User: How does this starting nanobody sit on its target, a UPF0033 domain-containing protein from Sulfolobales?

Starting design: QVQLVESGGGLVQAGGSLRLSCAVSGRTSSLIAIGWFRQAPGKEREFVAGIFEFTGYEYVADSAKGRFTISRDNAKNSVYLQMDSLKPEDTALYYCAALTVFGLEYYESEGGYDYWGQGTQVTVSS

Target, possibly one domain of the protein: MQVLDLTTEECPIPFMKSFATLIKMKNGEQLEVITSDPKCYDMLLEGAKTLQQKVLDSYKKEGKYYVIFERVENRAEKIESTC

Predicted complex (target, then binder):
């Protein structure tokens, strides 16, 4: 499982880095993201819904926010060459 | 295929206001954000403002903060750039552009945006 500790980053950086990393991962690989900003936590959860990625767990602990993603390769993400 | 059409440009006196519109069609599931860029004669294209499609989170360049506001109208599939307190320095060709998840790391750079409109001219007279 890959871990991104983004607790020192301001919005929207945690959102940007998290999904840029996640889309490069193989199907079924897991990514843990840690942020200190509740707005970024909300963005992470909404982003997963929009991009159809799986959230295995999400929680607050000791002033930090944790989101565990599982990469789901979506057929619509592939660029199909048509002539 | 994503298509972008800008409108609302024109001639306005310094201190005036304009609202630019970007009509977006052909949306895909990978489309993340719509951004506005501008290019003055002899200068490089620069980021002005953007809005994330699914969260509504707005991001604005320092040069535009306090003067420009970005918004969207989901019913009309449109994104708007409200420009207030316009200055002659704001004279430029304004483009809207679409960011996909694959360009996400470059959300404030033209290199991150894969789809572009034709541009609408804004001219601010002193």

Advisor: It has no reliably modelled position on the target. All structures and binding effects here, however plausible, are computed rather than measured. Numbering runs sequentially along each chain, without an antibody scheme.

User: What does V101F do in CDR3?

Advisor: It is predicted to be neutral. Neither version docks convincingly, so there are no contacts by which to judge the larger side chain. The starting design remains the parent sequence, the best so far, on which each variant is built.

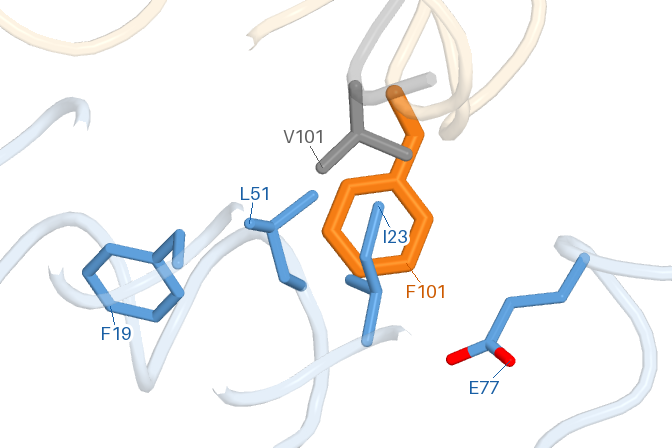
V101F, with the old side chain gray, the new one orange, and target Phe19, Ile23, Leu51 and Glu77 blue. Throughout, dashed lines are the polar contacts of just the one model drawn; some don't hold up in repeat predictions, and the text doesn't count them.

User: And F54L in CDR2?

Advisor: Predicted binding is about the same. With either a ring or an aliphatic chain here, the binder's placement is uncertain, and the parent sequence stays.

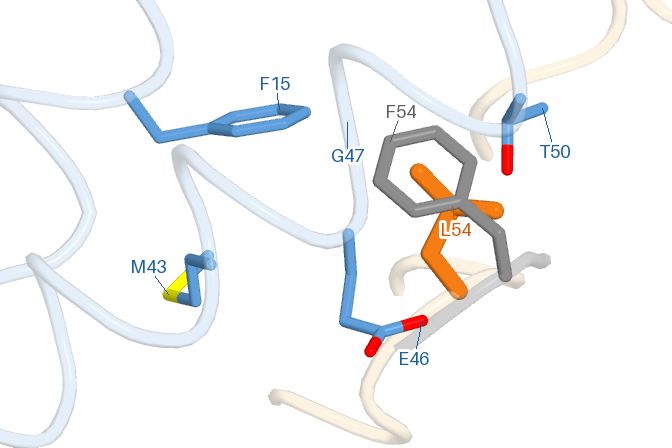
F54L with target Phe15, Met43, Glu46 and Thr50.

User: What about S30I in CDR1?

Advisor: This is a better predicted binder and becomes the parent sequence. A credible pose emerges, with binder Ile30 grazing target Leu51 and Glu77. Added nonpolar surface may help, though such light contact hardly explains the result.

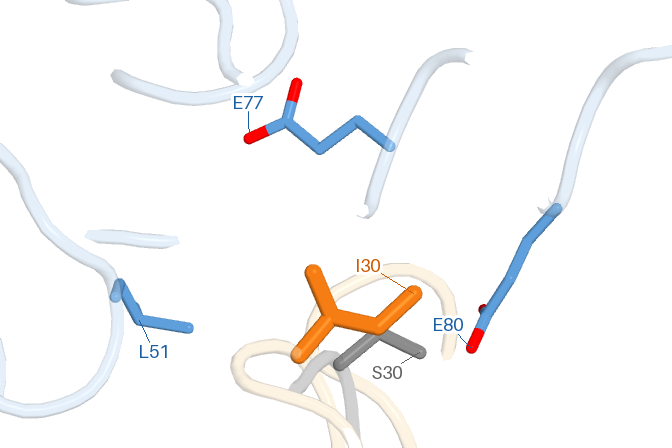
S30I with target Leu51, Glu77 and Glu80.

User: How does S29T fare next door?

Advisor: It brings a predicted gain and is kept. Binder Ser29 only brushes target Thr50, Leu51 and Ala76, whereas Thr29 hydrogen-bonds to the backbone of target Lys78. Binder Ile30 also settles against target Thr50 and Leu51, suggesting a better-seated loop.

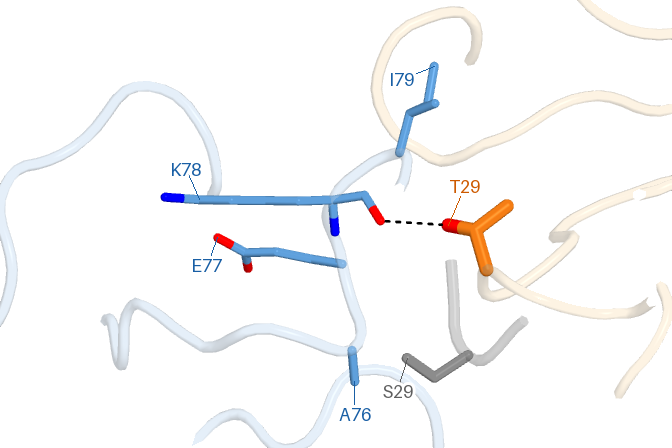
S29T, with the old binder laid onto the new pose, beside target Ala76, Glu77, Lys78 and Ile79.

User: What happens with T100I in CDR3?

Advisor: There is a large predicted loss. Binder Thr100 has no consistent target contact, yet with isoleucine the whole pose becomes uncertain. The contacts don't explain this; threonine may support the loop's shape, and it stays.

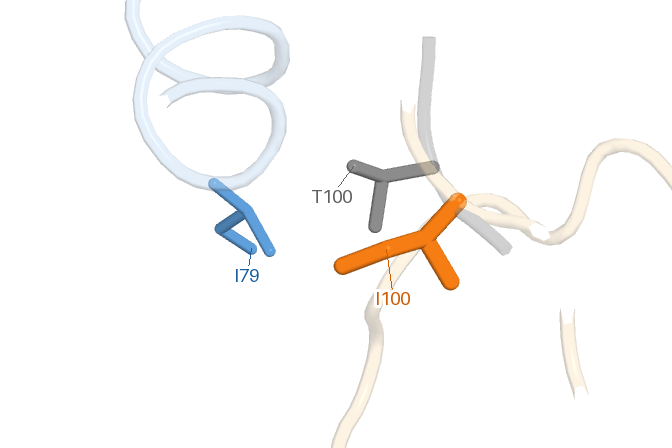
T100I with target Ile79.

User: And I32T in CDR1?

Advisor: The variant is a poorer predicted binder and is dropped. Binder Ile32 rests against target Phe15 and Leu51, while Thr32 reaches only Phe15. The smaller, more polar side chain probably covers this hydrophobic patch less well.

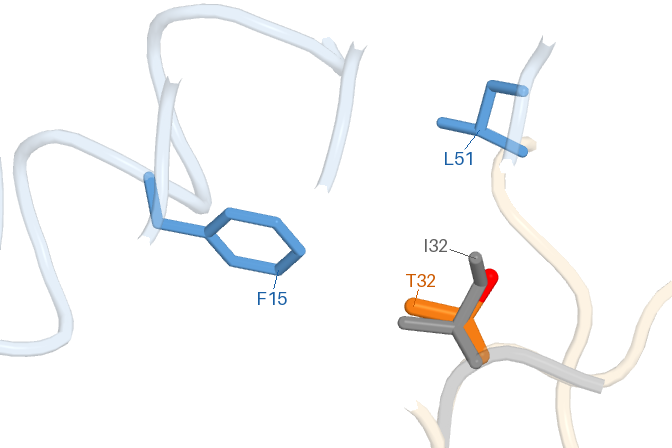
I32T with target Phe15 and Leu51.

User: What does I30T+T55I do?

Advisor: The pair is predicted to be beneficial, and both swaps carry forward. In CDR1, Thr30 gives up isoleucine's contacts with target Thr50 and Leu51, keeps Ala76 and adds Glu77. In CDR2, Ile55 retains threonine's contact with target Met43 and extends to Asp42.

Elsewhere, binder Leu104 gains target Phe19, while binder Phe52 leaves target Met43. Threonine plausibly suits a polar neighbour and isoleucine a methionine, but neither swap can be credited alone.

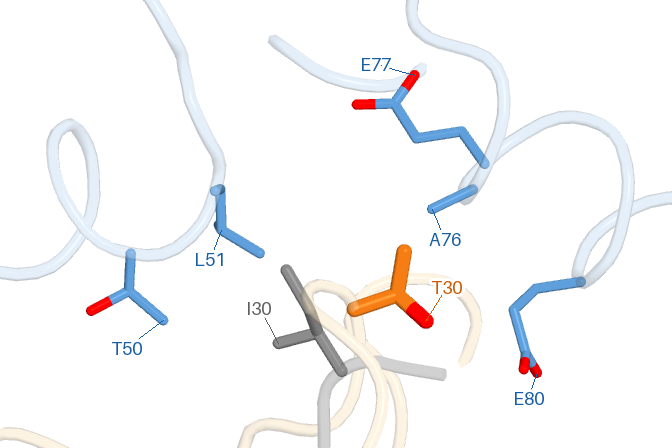
I30T with target Thr50, Leu51, Ala76 and Glu77.

User: How about I32V+Y107F?

Advisor: It is predicted to be strongly deleterious and is discarded. Binder Ile32 now only skims target Phe15 and Leu51, and Val32 loses even that. In CDR3, Tyr107 lies against target Pro12 and Met16, but Phe107, lacking the hydroxyl, keeps only Pro12.

The binder moves: its Phe52 gains target Met16, its Thr30 leaves target Ala76, and its Tyr57 loses target Lys39 and a hydrogen bond to the target's Cys11 backbone. Either trimmed side chain could be responsible.

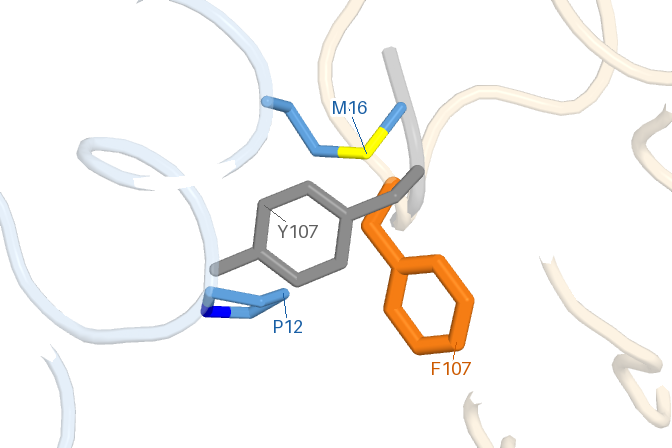
Y107F, with the old binder laid onto the new pose, beside target Pro12 and Met16.

User: What comes of F54D+Y57Q+F102Y?

Advisor: A much poorer predicted binder, so the parent sequence stands. In the parent's CDR2, Phe54 covers target Phe15, Glu46, Gly47 and Thr50, while Tyr57 meets target Cys11, Pro12, Lys39 and Met43 and makes that backbone hydrogen bond. Its CDR3 Phe102 contacts target Ile23 and Glu77.

The variant has no dependable pose. Removing two rings and putting a negative charge near target Glu46 are plausible causes, but the swaps aren't separated.

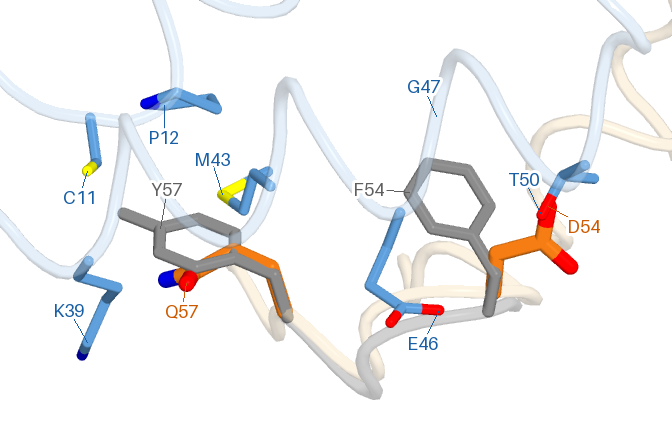
Y57Q+F54D, laid onto the earlier design's pose, with target Cys11, Pro12, Met43, Glu46 and Thr50.

User: And F54H alone?

Advisor: The predicted loss is large, and the swap is rejected. Of phenylalanine's target partners, binder His54 keeps only Thr50. Binder Thr30 also loses target Ala76, binder Leu104 loses target Phe15, and binder Tyr57 loses its hydrogen bond. Histidine is aromatic but more polar, so this site seems to need hydrophobicity.

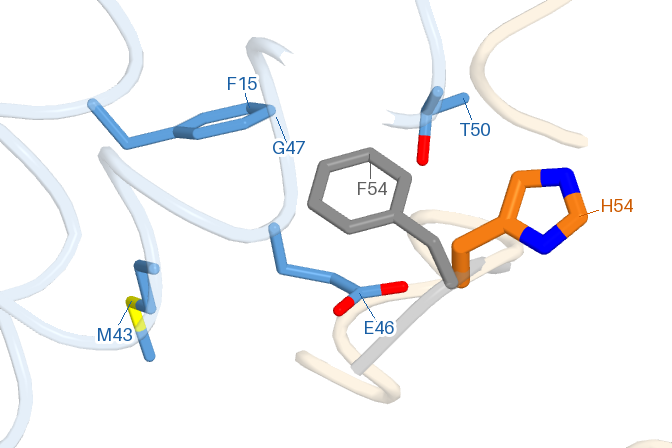
F54H with target Phe15, Glu46, Gly47 and Thr50.

User: What about F54M+L104I+Y106D?

Advisor: This gives a predicted gain and becomes the parent sequence. Binder Met54 keeps target Phe15 and Thr50 while releasing Glu46 and Gly47, which fits a need for hydrophobicity without requiring a ring.

In CDR3, Leu104 touches target Phe15, Met16 and Phe19, whereas the differently branched Ile104 sits on Met16 and Ala20. Binder position 106 makes no lasting contact as tyrosine or aspartate. The contacts don't reveal which swap helps.

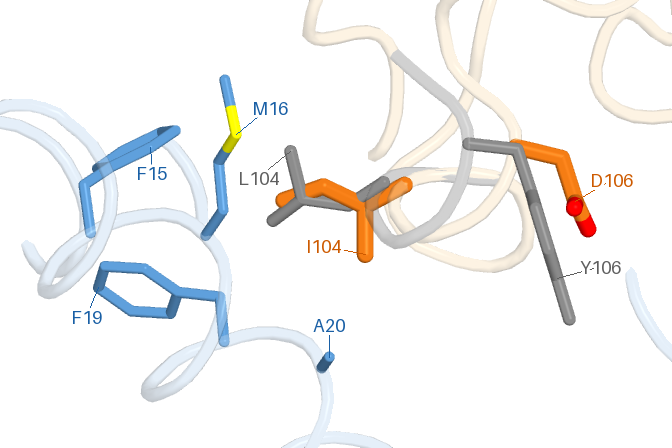
L104I+Y106D with target Phe15, Met16, Phe19 and Ala20.

User: How does I32N+F102Y+Y115N do?

Advisor: It is a far poorer predicted binder and isn't kept. Binder position 32 trades packing against target Leu51 for a faint touch on Ile79. Binder Tyr102 retains target Ile23 and Glu77, adding Lys78 and a hydrogen bond to Glu77. CDR3 position 115 moves its glancing contact from target Glu80 to Ile79.

The pose changes, bringing binder Val2 and Thr100 onto target Ile79 and binder Val101 onto target Glu77, while binder Thr30 leaves target Glu80. The new contacts apparently can't make up for disturbing CDR1, though no single swap can be blamed.

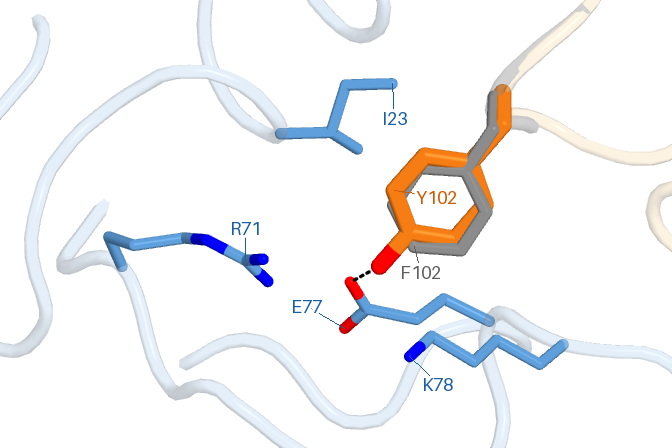
F102Y with target Ile23, Arg71, Glu77 and Lys78.

User: What does I104V do?

Advisor: It is predicted to be deleterious, so isoleucine stays. Both side chains contact target Met16 and Ala20, so a change of partners isn't the explanation. Valine, one carbon smaller, may fill the space less snugly.

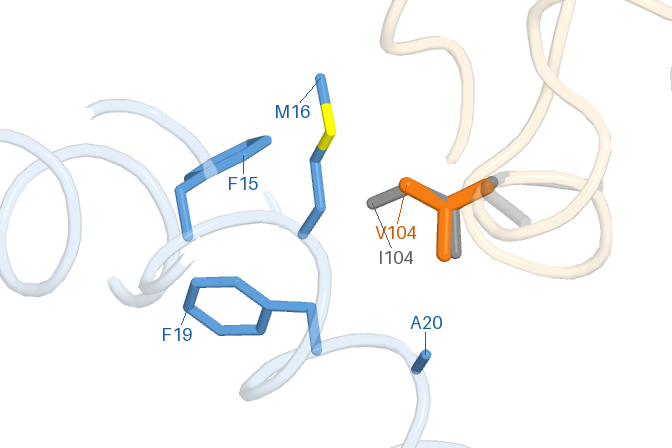
I104V with target Phe15, Met16, Phe19 and Ala20.

User: And Y57K+F102M+Y107L?

Advisor: A large predicted loss leaves the parent sequence in place. There, binder Tyr57 lies on target Pro12 and Met16, binder Phe102 on target Ile23 and Glu77, and binder Tyr107 on target Met16. The variant can't be placed with confidence. Losing three broad rings while adding a charge beside nonpolar residues may undermine the packing.

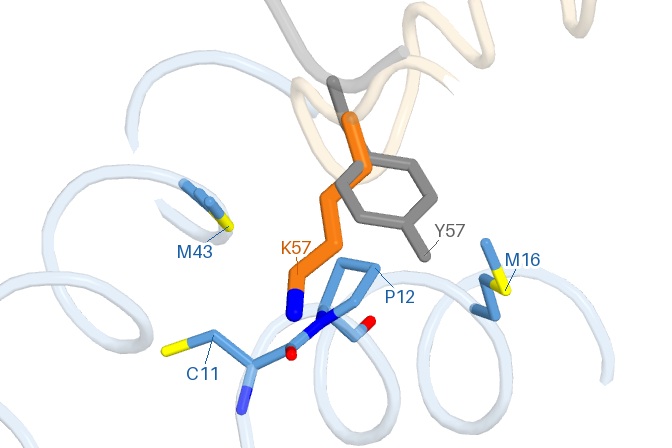
Y57K, laid onto the earlier design's pose, with target Cys11, Pro12, Met16 and Met43.

User: What happens with V101L+Y107Q?

Advisor: The pair is predicted to be highly deleterious and is set aside. Binder Val101 nestles against target Ile23 and Leu51, and binder Tyr107 against target Met16; after the swaps, no reliable pose remains. Leucine might crowd its site, glutamine might cover methionine poorly, or both.

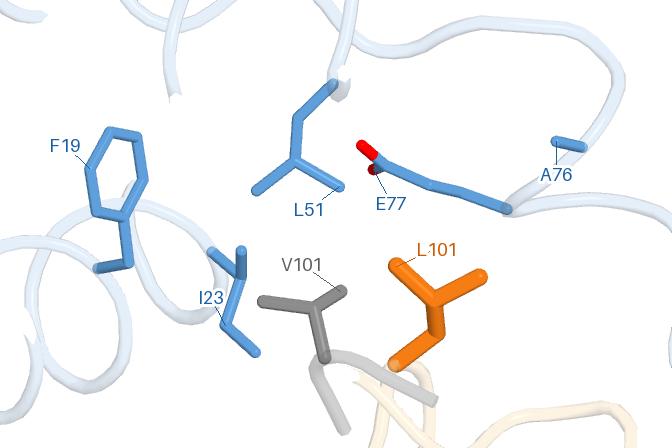
V101L with target Phe19, Ile23, Leu51 and Glu77.

User: How about F102T?

Advisor: This is a much poorer predicted binder, so phenylalanine is retained. Its ring spans target Ile23 and Glu77, whereas binder Thr102 scarcely reaches Ile23. Binder Thr30 also loses its packing with target Glu80. This lone swap suggests that position 102 needs a large nonpolar surface.

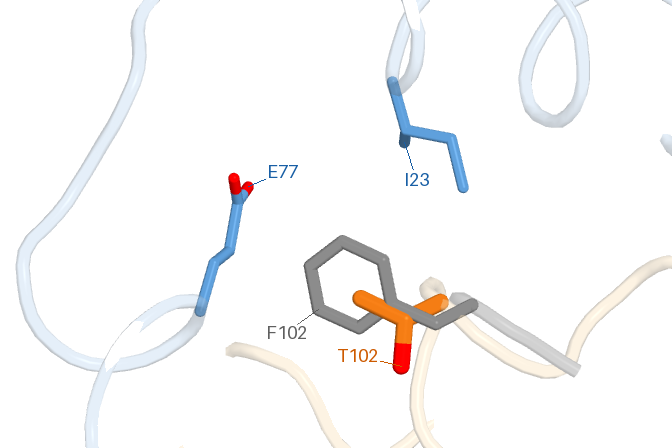
F102T with target Ile23 and Glu77.

User: What does T30S do?

Advisor: It produces a predicted loss and is dropped. Binder Thr30 presses against target Glu77 and Glu80 and hydrogen-bonds to Glu80, while Ser30 merely grazes target Leu51. Serine also trails isoleucine here, so branching near the backbone may supply packing or rigidity that a hydroxyl alone cannot.

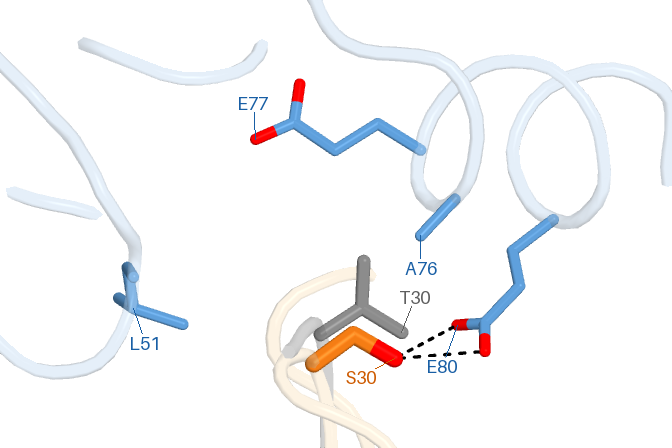
T30S with target Leu51, Ala76, Glu77 and Glu80.

User: Which design comes out best overall?

Advisor: The one carrying S29T+S30T+F54M+T55I+L104I+Y106D relative to the start. It is a far better predicted binder than the starting design, with an interface modelled at moderate confidence.

Final sequence: QVQLVESGGGLVQAGGSLRLSCAVSGRTTTLIAIGWFRQAPGKEREFVAGIFEMIGYEYVADSAKGRFTISRDNAKNSVYLQMDSLKPEDTALYYCAALTVFGIEDYESEGGYDYWGQGTQVTVSS

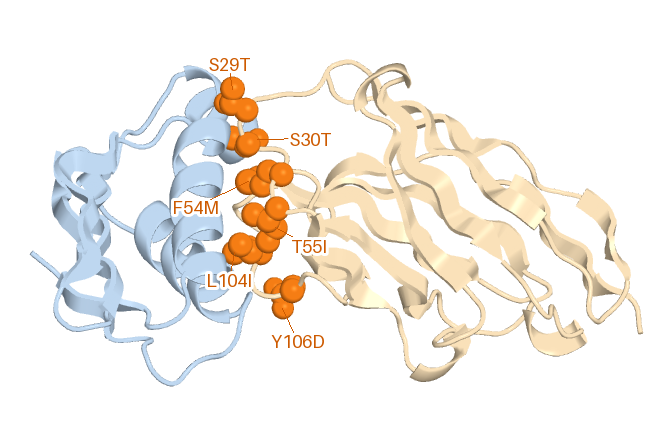
The final complex, with the target pale blue, the binder pale orange, and side chains differing from the start as orange spheres.

User: What does this target want from a binder?

Advisor: The predictions favor hydrophobic cover for the target's helical face around Phe15, Met16, Ala20, Ile23, Met43 and Leu51. Single swaps support binder Ile32 on target Leu51, bulky Phe102 on target Ile23, Ile104 on target Met16 and Ala20, and a nonpolar position 54 on target Phe15. Methionine at binder position 54, along with Ile55, Tyr57, Val101 and Tyr107, has support only from combined swaps. Binder Phe52 joins this patch but is untested.

At the polar edge, the predictions favor threonine at binder positions 29 and 30, which end up against target Gln52 and the acidic Glu77 and Glu80, respectively. Binder Thr28 also hydrogen-bonds to target Glu80, and binder Glu105 forms a salt bridge with target Lys24, though neither is varied.

In the binder, the predictions argue against serine at 29 or 30, smaller or more polar residues at 32 and 102, histidine at 54, valine at 104, and removing several aromatic rings together. They also favor keeping Thr100 over isoleucine, even though it makes no regular contact with the target.